Client: The target is ribonuclease VapC: MILADTSIWIDHFRVTNLAVVRAIRERTLVIHPYVIGELALGSLKSRDQTIARLSRFHHLPKVPHDDILKMIETLSLYGRGLGYVDVHLLASCIATANCKLLTRDRRLRETAEQLGIAV
The starting binder is an antibody Fv: VH: QVQLVQSGAEVKKPGASVKVSCRASGYNIIFYGMSWVRQAPGQGLEWMGWILNLIRFTDYSQKLQGRVTMTTDTSTNTVYMELRTLQSDDTAVYYCARQNLGITSPDGDTGLDVWGQGTTVTVSS VL: DVVMTQSPLSLPVTLGQPASISCRSSQSLVLSDGNTYLNWFQQGPGQSPRRLIYKVSNRASGVPDRFSGSGSGTDFTLKISRVEAEDVGVYYCMQSFQYPFTFGGGTKVEIK

Predicted complex (target, then binder):
Amino acid sequence: MILADTSIWIDHFRVTNLAVVRAIRERTLVIHPYVIGELALGSLKSRDQTIARLSRFHHLPKVPHDDILKMIETLSLYGRGLGYVDVHLLASCIATANCKLLTRDRRLRETAEQLGIAV
Amino acid sequence: QVQLVQSGAEVKKPGASVKVSCRASGYNIIFYGMSWVRQAPGQGLEWMGWILNLIRFTDYSQKLQGRVTMTTDTSTNTVYMELRTLQSDDTAVYYCARQNLGITSPDGDTGLDVWGQGTTVTVSS
Amino acid sequence: DVVMTQSPLSLPVTLGQPASISCRSSQSLVLSDGNTYLNWFQQGPGQSPRRLIYKVSNRASGVPDRFSGSGSGTDFTLKISRVEAEDVGVYYCMQSFQYPFTFGGGTKVEIK
């Protein structure tokens, strides 16, 4: 399964992302609820339709906040330029069988590589 | 060196609960998952679910959803599996098995590499 | 759920001779990373399972080199090049491609 972060979705909306298209065609694309939330804060074209389409993908489970804080400390994820939502994506990917994270953010990709969950 | 030691055999009546412990030595459970697998007498292996100890995430087989709870105690390096509302067809040997994660397996191993000795649970009237 | 089908159900073997066990999955176990998530286990009489092979062909630590795995996609084989007395027991394949993890029905290996 492939989880695309917010940066990938933003790029895909501007110029079709081939990795996203391939994942959709192969039925391997999943979404995180917080990625939907971040995209919903933006100026979306055909807003209701876009959110409805995103919501139809399989959603990864959310990880409780206190467990995210524990993960940050245990894995020393602080001080790497990661956002809070980025850590949620990492956690939900780890919790999902054979899920890989697709991102354009170099620091998130490097962390995902260290965790064995990068595309 | 790496070892999983489970609690002893249990005899239970229908409707009771059982809680099986799995204590790890030789590694820290927080960096691994733990699957539970059971085997009824003369039968094959049935995956029950798992716990991701790092974030205490659990996912259970649909058959057992609502009757099983898996927990972790990182201070004792131990995972627990509790099965409630026992019936006679829950009679089995229950195994804990260490589950590799991406962080612990650079070559992408996601299998069950270390198994406990098993705990026999007998449910009879 | 991914259905795992093993054959044969029972395999009488002669000491020192080769043995071969087959496993088939109801769907491909190949992930987009190029890895195939197929495992083999041995369970001796009265014992817990022991992992033999992961990712089709990688031997687990301490497993003798007479055990080898092969296959691709949906069809997999475990081979024992020269069967020894300690190889008796039930062999299981398992997919770790997706949850729930699922096992084959088992193949009982006996010395004839």
């Amino acid at each position: 399964m492939i989880l695309a972060d917010t940066s990938i979705w933003i790029d895909h909306f501007r110029v079709t992302n081939l990795a996203v298209v391939r994942a959709i065609r192969e039925r391997t694309l999943v979404i995180h609820p917080y990625v939907i939330g971040e995209l919903a804060l933006g100026s979306l074209k055909s807003r209701d339709q876009t959110i409805a389409r995103l919501s139809r993908f399989h959603h990864l489970p959310k990880v409780p906040h206190d467990d995210i804080l524990k993960m940050i400390e245990t894995l020393s994820l602080y001080g790497r330029g990661l956002g809070y939502v980025d850590v949620h994506l990492l956690a939900s990917c780890i919790a999902t069988a054979n899920c890989k994270l697709l991102t354009r953010d170099r620091r998130l990709r490097e962390t995902a590589e260290q965790l064995g969950i990068a595309v | 060196q790496v070892q999983l030691v489970q609690s002893g055999a249990e005899v239970k009546k229908p409707g009771a609960s059982v809680k099986v412990s799995c204590r790890a030595s030789g590694y820290n459970i927080i960096f691994y998952g733990m699957s539970w697998v059971r085997q009824a007498p003369g039968q094959g292996l049935e995956w029950m679910g798992w716990i991701l100890n790092l974030i205490r995430f659990t996912d259970y087989s649909q058959k057992l959803q609502g009757r099983v709870t898996m927990t972790t105690d990182t201070s004792t390096n131990t995972v627990y599996m509790e099965l409630r509302t026992l019936q006679s067809d829950d009679t089995a040997v229950y195994y804990c098995a260490r589950q590799n994660l991406g962080i612990t397996s650079p070559d992408g191993d996601t299998g069950l590499d270390v198994w406990g000795q098993g705990t026999t649970v007998t449910v009879s009237s | 759920d991914v259905v795992m089908t093993q054959s044969p159900l029972s395999l009488p073997v002669t000491l020192g001779q080769p043995a071969s066990i087959s496993c088939r999955s109801s769907q491909s176990l190949v992930l987009s990373d190029g890895n195939t998530y197929l495992n083999w286990f041995q369970q001796g009489p009265g014992q817990s399972p022991r992992r033999l092979i992961y990712k089709v062909s990688n031997r687990a630590s301490g497993v003798p080199d007479r055990f080898s795995g092969s296959g691709s996609g949906t069809d997999f084989t475990l081979k024992i090049s020269r069967v020894e007395a300690e190889d008796v027991g039930v062999y299981y394949c398992m997919q770790s491609f997706q949850y729930p993890f699922t096992f084959g029905g088992g193949t009982k290996v006996e010395i004839k």
Where do they meet?

Consultant: On target helices bearing Asp67, Lys70, Met71, Thr74, Leu75, Ile94, Ala95 and Leu115, and loops bearing Pro61, Val63 and Thr96 to Asn98. HC and LC mark the binder's heavy and light chains, each numbered sequentially; unprefixed residues are the target's. All structures and outcomes here are computed, not measured.

Client: HC Leu101, in CDR-H3, grazes Ile94. Is lysine in its place enhancing, neutral or detrimental?

Consultant: Detrimental, by prediction, with no reliable pose. So slight an original contact doesn't explain the loss.

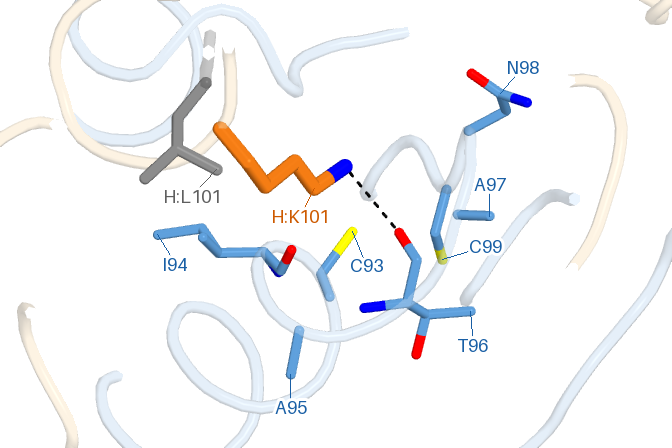
Lysine in place of HC Leu101 near target residues Cys93 to Cys99, with the old side chain gray, the new orange and the target blue. These views use one predicted model apiece and draw its polar contacts as dashes; some don't hold up in repeat predictions, and the text doesn't count them.

Client: LC Phe97, in CDR-L3, hydrogen-bonds through its backbone to Asn98. Does a variant with threonine there retain less affinity than the baseline, our best design so far?

Consultant: Yes, less is predicted, and its placement is uncertain. Threonine could make the same backbone bond, so the ring may matter indirectly.

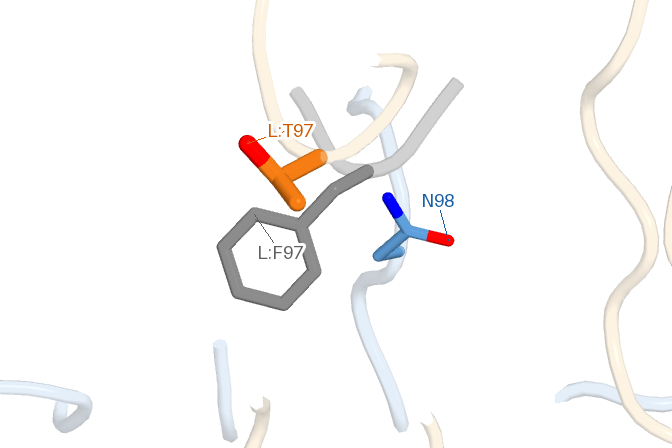
Threonine in place of LC Phe97, with Asn98.

Client: HC Asn53, in CDR-H2, has no steady target contact. Which way does affinity move with aspartate there?

Consultant: Upward, in the prediction, making this the baseline. HC Asp53 forms a salt bridge and a backbone hydrogen bond with Lys70, so charge pairing probably helps. HC Ile55 also takes over packing on Ile94 and Ala95 from HC Leu52.

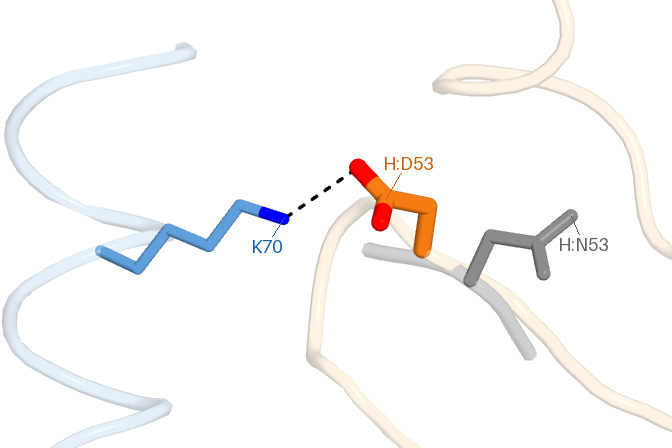
Aspartate in place of HC Asn53, with Lys70.

Client: HC Gly102, in CDR-H3, brushes Leu115 and Gly116. How does a serine variant stack up?

Consultant: Roughly level in predicted binding, so glycine stays. Serine hydrogen-bonds to Leu115's backbone and rests against Gly116, but HC Ile55 loses Ile94, perhaps offsetting that.

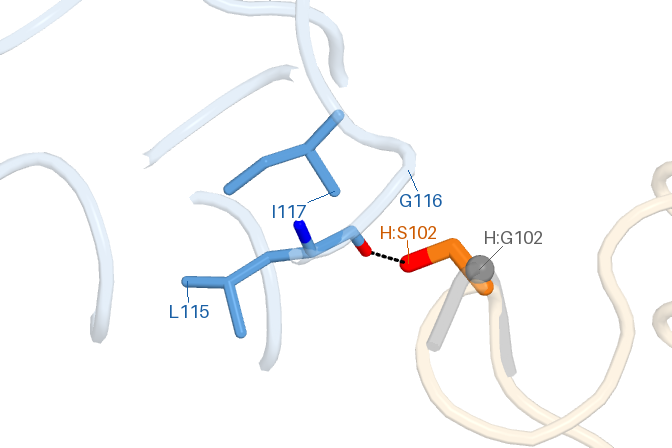
Serine in place of HC Gly102, with Leu115, Gly116 and Ile117.

Client: Take phenylalanine in place of HC Leu54, lysine for HC Ile55, phenylalanine for LC Leu31 and threonine for LC Ser32. HC Leu54 lies against Thr74 and Leu75; HC Ile55 against Val63, Met71, Ala91, Ile94 and Ala95. In CDR-L1, LC Leu31 meets Asn98, and LC Ser32 skims Ile2, Glu26 and Thr28. Does this reduce binding?

Consultant: Yes, predicted binding falls sharply, with no dependable pose. Burying lysine in a hydrophobic patch is a plausible cause, but no substitution is isolated.

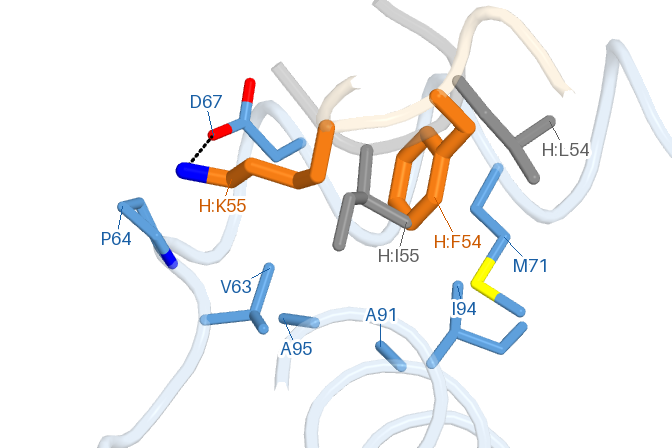
Phenylalanine in place of HC Leu54 and lysine in place of HC Ile55, with target residues including Val63, Met71 and Ile94.

Client: Were the binder to carry proline in place of LC Phe97, whose backbone bonds to Asn98, how would it fare?

Consultant: Likely far worse; the prediction settles on no pose. Proline removes the aromatic ring and constrains the backbone, possibly distorting the loop.

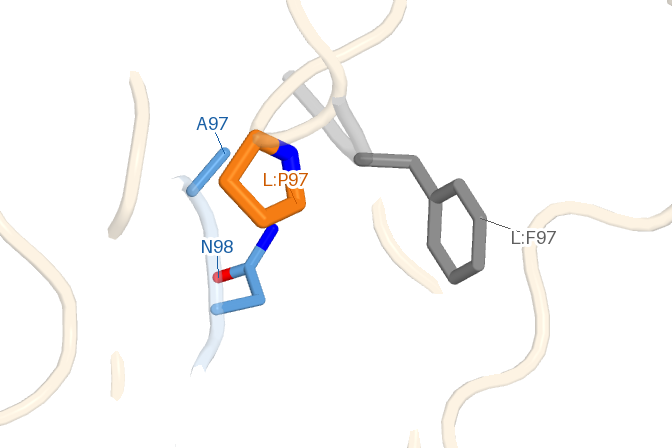
Proline in place of LC Phe97, laid onto the earlier design's pose, with Ala97 and Asn98.

Client: And how would you classify serine in place of that same LC Phe97?

Consultant: Strongly detrimental to predicted affinity, again without a trustworthy pose. A small polar side chain apparently cannot supply the ring's support.

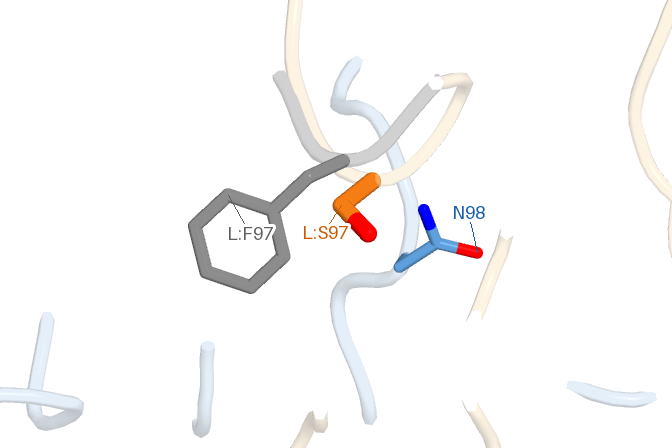
Serine in place of LC Phe97, with Asn98.

Client: LC Tyr37, in CDR-L1, packs against Asn98. Does the methionine variant retain less affinity?

Consultant: No, it is predicted to hold more, and becomes the baseline. Methionine only grazes Asn98. A slimmer, flexible side chain might ease the fit, but the contacts don't explain the gain.

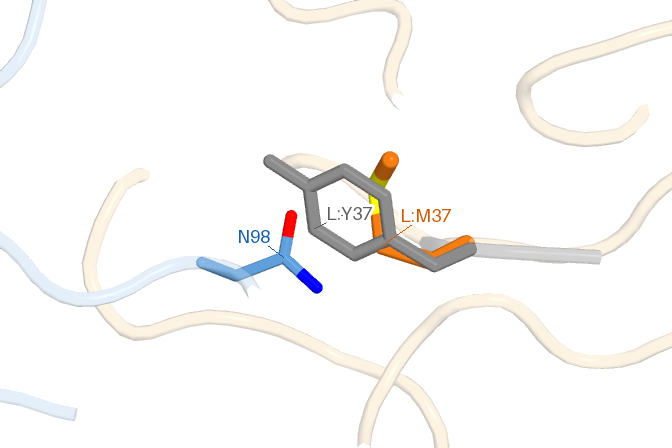
Methionine in place of LC Tyr37, with Asn98.

Client: LC Tyr99, in CDR-L3, sits against Thr96 and Ala97. Which way does arginine move affinity?

Consultant: Steeply downward, as modelled. Arginine hydrogen-bonds to Ala95's backbone but loses the tyrosine's packing, which seems worth much more.

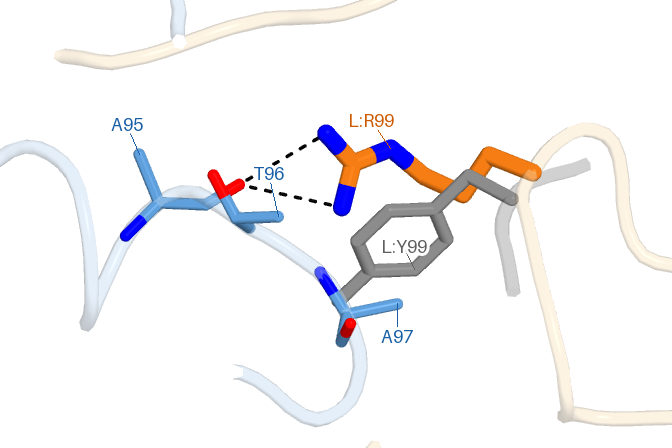
Arginine in place of LC Tyr99, with Ala95, Thr96 and Ala97.

Client: Consider alanine in place of HC Ile55, valine for HC Arg56, lysine for HC Ile103 and leucine for LC Phe97. The originals respectively cover the hydrophobic patch around Met71, lie against Asp67 and Lys70, pack and backbone-bond with Leu115, and bond to Asn98. How does that stack up?

Consultant: Far behind in predicted binding, with no reliable pose. Lost hydrophobic packing could contribute, though the blame can't be apportioned.

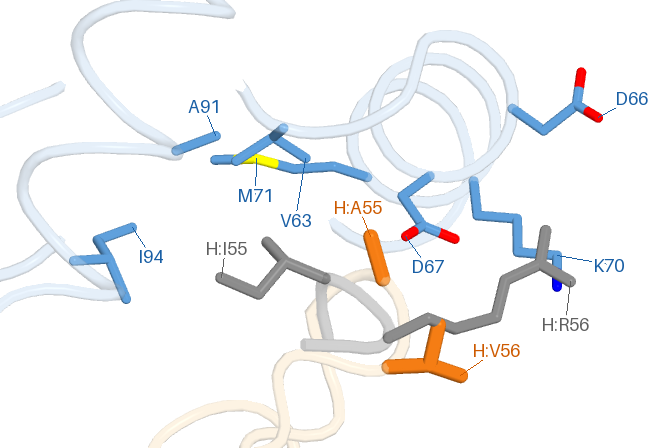
Alanine in place of HC Ile55 and valine in place of HC Arg56, with target residues including Val63, Asp67, Lys70 and Met71.

Client: In CDR-H3, take alanine in place of HC Asn100, lysine for HC Leu101, serine for HC Asp107 and asparagine for HC Thr110. HC Leu101 grazes Ile94, HC Thr110 hydrogen-bonds to Asn98, and the others lack steady contacts. Does this reduce binding?

Consultant: No, predicted binding increases, and the whole set enters the baseline. HC Asn110 keeps the Asn98 bond, HC Lys101 brushes Gly116 and Ile117, and HC Ala100 and HC Ser107 make no steady contact. HC Pro106 now packs against Leu115 and Gly116. HC Ile103 trades its Leu115 backbone bond for packing on Ile94, while HC Ile55 releases Ala91 and Ile94.

The loop seems to reseat, with no single substitution creditable. The lysine hurt when alone on an earlier baseline, so context may matter.

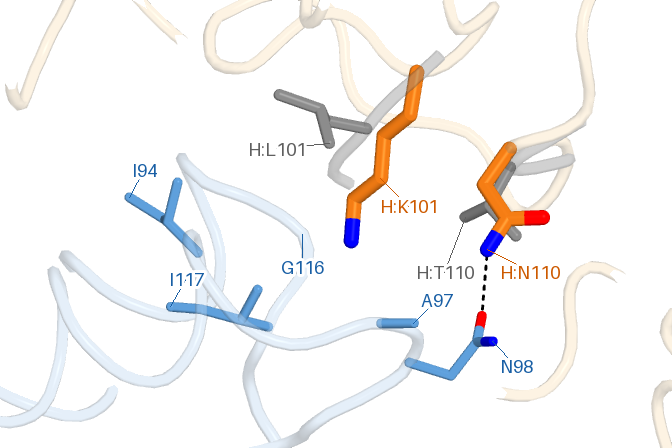
Asparagine in place of HC Thr110 and lysine in place of HC Leu101, with Ile94, Ala97, Asn98, Gly116 and Ile117.

Client: How would the binder fare with tyrosine in place of LC Phe97, at the Asn98 backbone bond?

Consultant: Likely on par in predicted affinity, so phenylalanine stays. The bond persists, suggesting that an aromatic ring holds this loop in position.

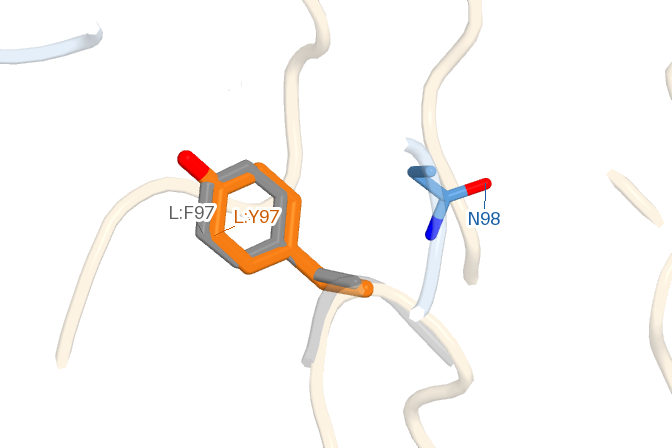
Tyrosine in place of LC Phe97, with Asn98.

Client: HC Asp53 pairs with Lys70. Is asparagine in its place enhancing, neutral or detrimental?

Consultant: Detrimental, the prediction says. Asparagine hardly reaches Lys70, losing the salt bridge and hydrogen bond. HC Leu52 regains Ile94 and HC Ile55 loses Ala95. This reversal supports a role for the negative charge.

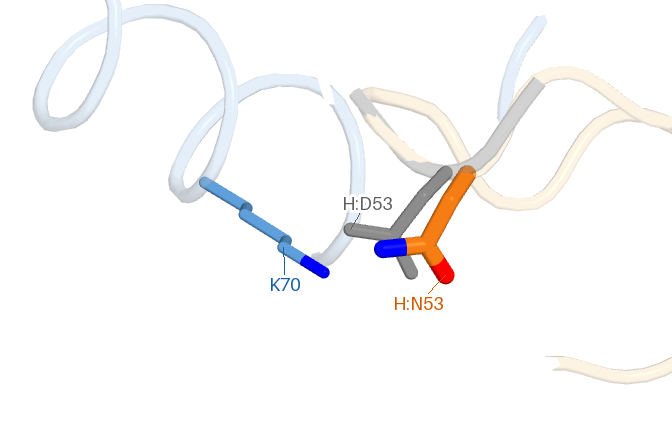
Asparagine in place of HC Asp53, with Lys70.

Client: LC Phe101, in CDR-L3, lightly touches Ala97. Does an isoleucine variant retain less affinity?

Consultant: Yes, less is expected. Isoleucine has no steady target contact. That small loss hardly explains it; the ring may also brace neighbouring loops.

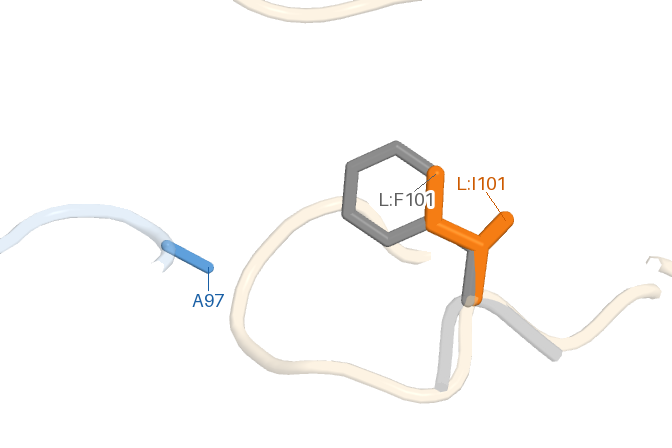
Isoleucine in place of LC Phe101, with Ala97.

Client: Take lysine in place of HC Arg56, leucine for HC Ile103, lysine for HC Asn110 and tyrosine for LC Leu31. HC Arg56 salt-bridges Asp67 beside the like-charged Lys70, HC Ile103 packs against Ile94, and the others contact Asn98. Where does affinity go?

Consultant: Far downward by prediction, leaving no dependable pose. Crowding around Asn98 is possible, but these substitutions can't be separated.

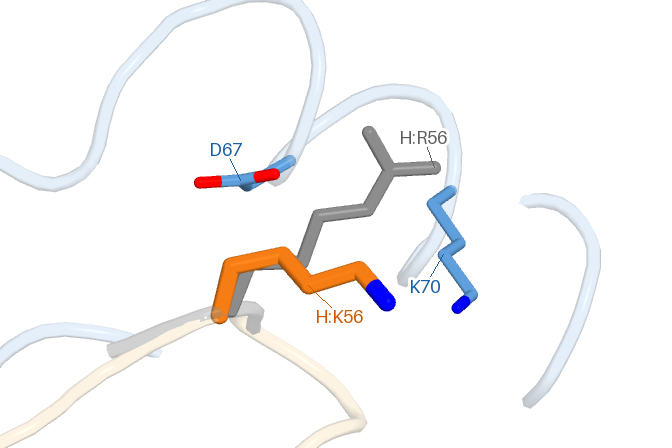
Lysine in place of HC Arg56, with Asp67 and Lys70.

Client: Which design comes out best?

Consultant: The one carrying HC Asp53, Ala100, Lys101, Ser107 and Asn110 with LC Met37. It is predicted to bind far better than the start, with a confidently modelled interface.
Its sequence: VH: QVQLVQSGAEVKKPGASVKVSCRASGYNIIFYGMSWVRQAPGQGLEWMGWILDLIRFTDYSQKLQGRVTMTTDTSTNTVYMELRTLQSDDTAVYYCARQAKGITSPSGDNGLDVWGQGTTVTVSS VL: DVVMTQSPLSLPVTLGQPASISCRSSQSLVLSDGNTMLNWFQQGPGQSPRRLIYKVSNRASGVPDRFSGSGSGTDFTLKISRVEAEDVGVYYCMQSFQYPFTFGGGTKVEIK

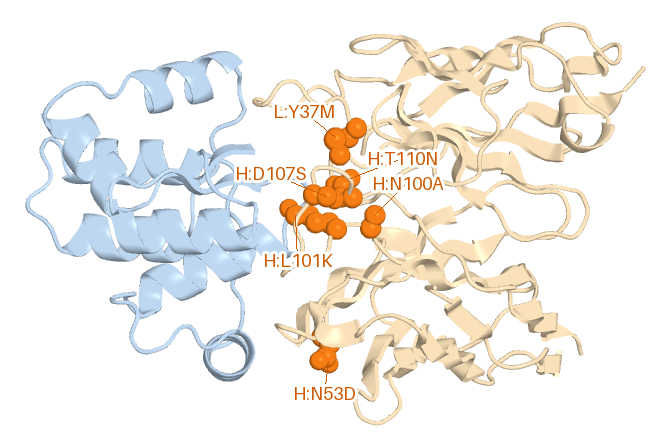
The whole final complex, with the target pale blue, the binder pale orange and side chains that differ from the start as orange spheres.

Client: What does this target want from a binder?

Consultant: The predictions favor a negative charge at HC 53 facing Lys70, aromatics at LC 97, 99 and 101, and methionine over tyrosine at LC 37.

They also favor a hydrophobic face: HC Phe31, Trp50, Leu54, Ile55 and Phe57 across Pro61, Val63, Met71, Thr74, Leu75 and Ala95, with HC Ile103 on Ile94 and HC Pro106 on Leu115. HC Arg56 pairs with Asp67, while HC Asn110 and the backbones of LC Ser96 and Phe97 hydrogen-bond to Asn98. None of these side chains, apart from LC Phe97, is tested alone.

They disfavor small side chains or proline at LC 97, trading LC Tyr99's packing for a hydrogen bond, and replacing several CDR-H2 and other contact residues at once.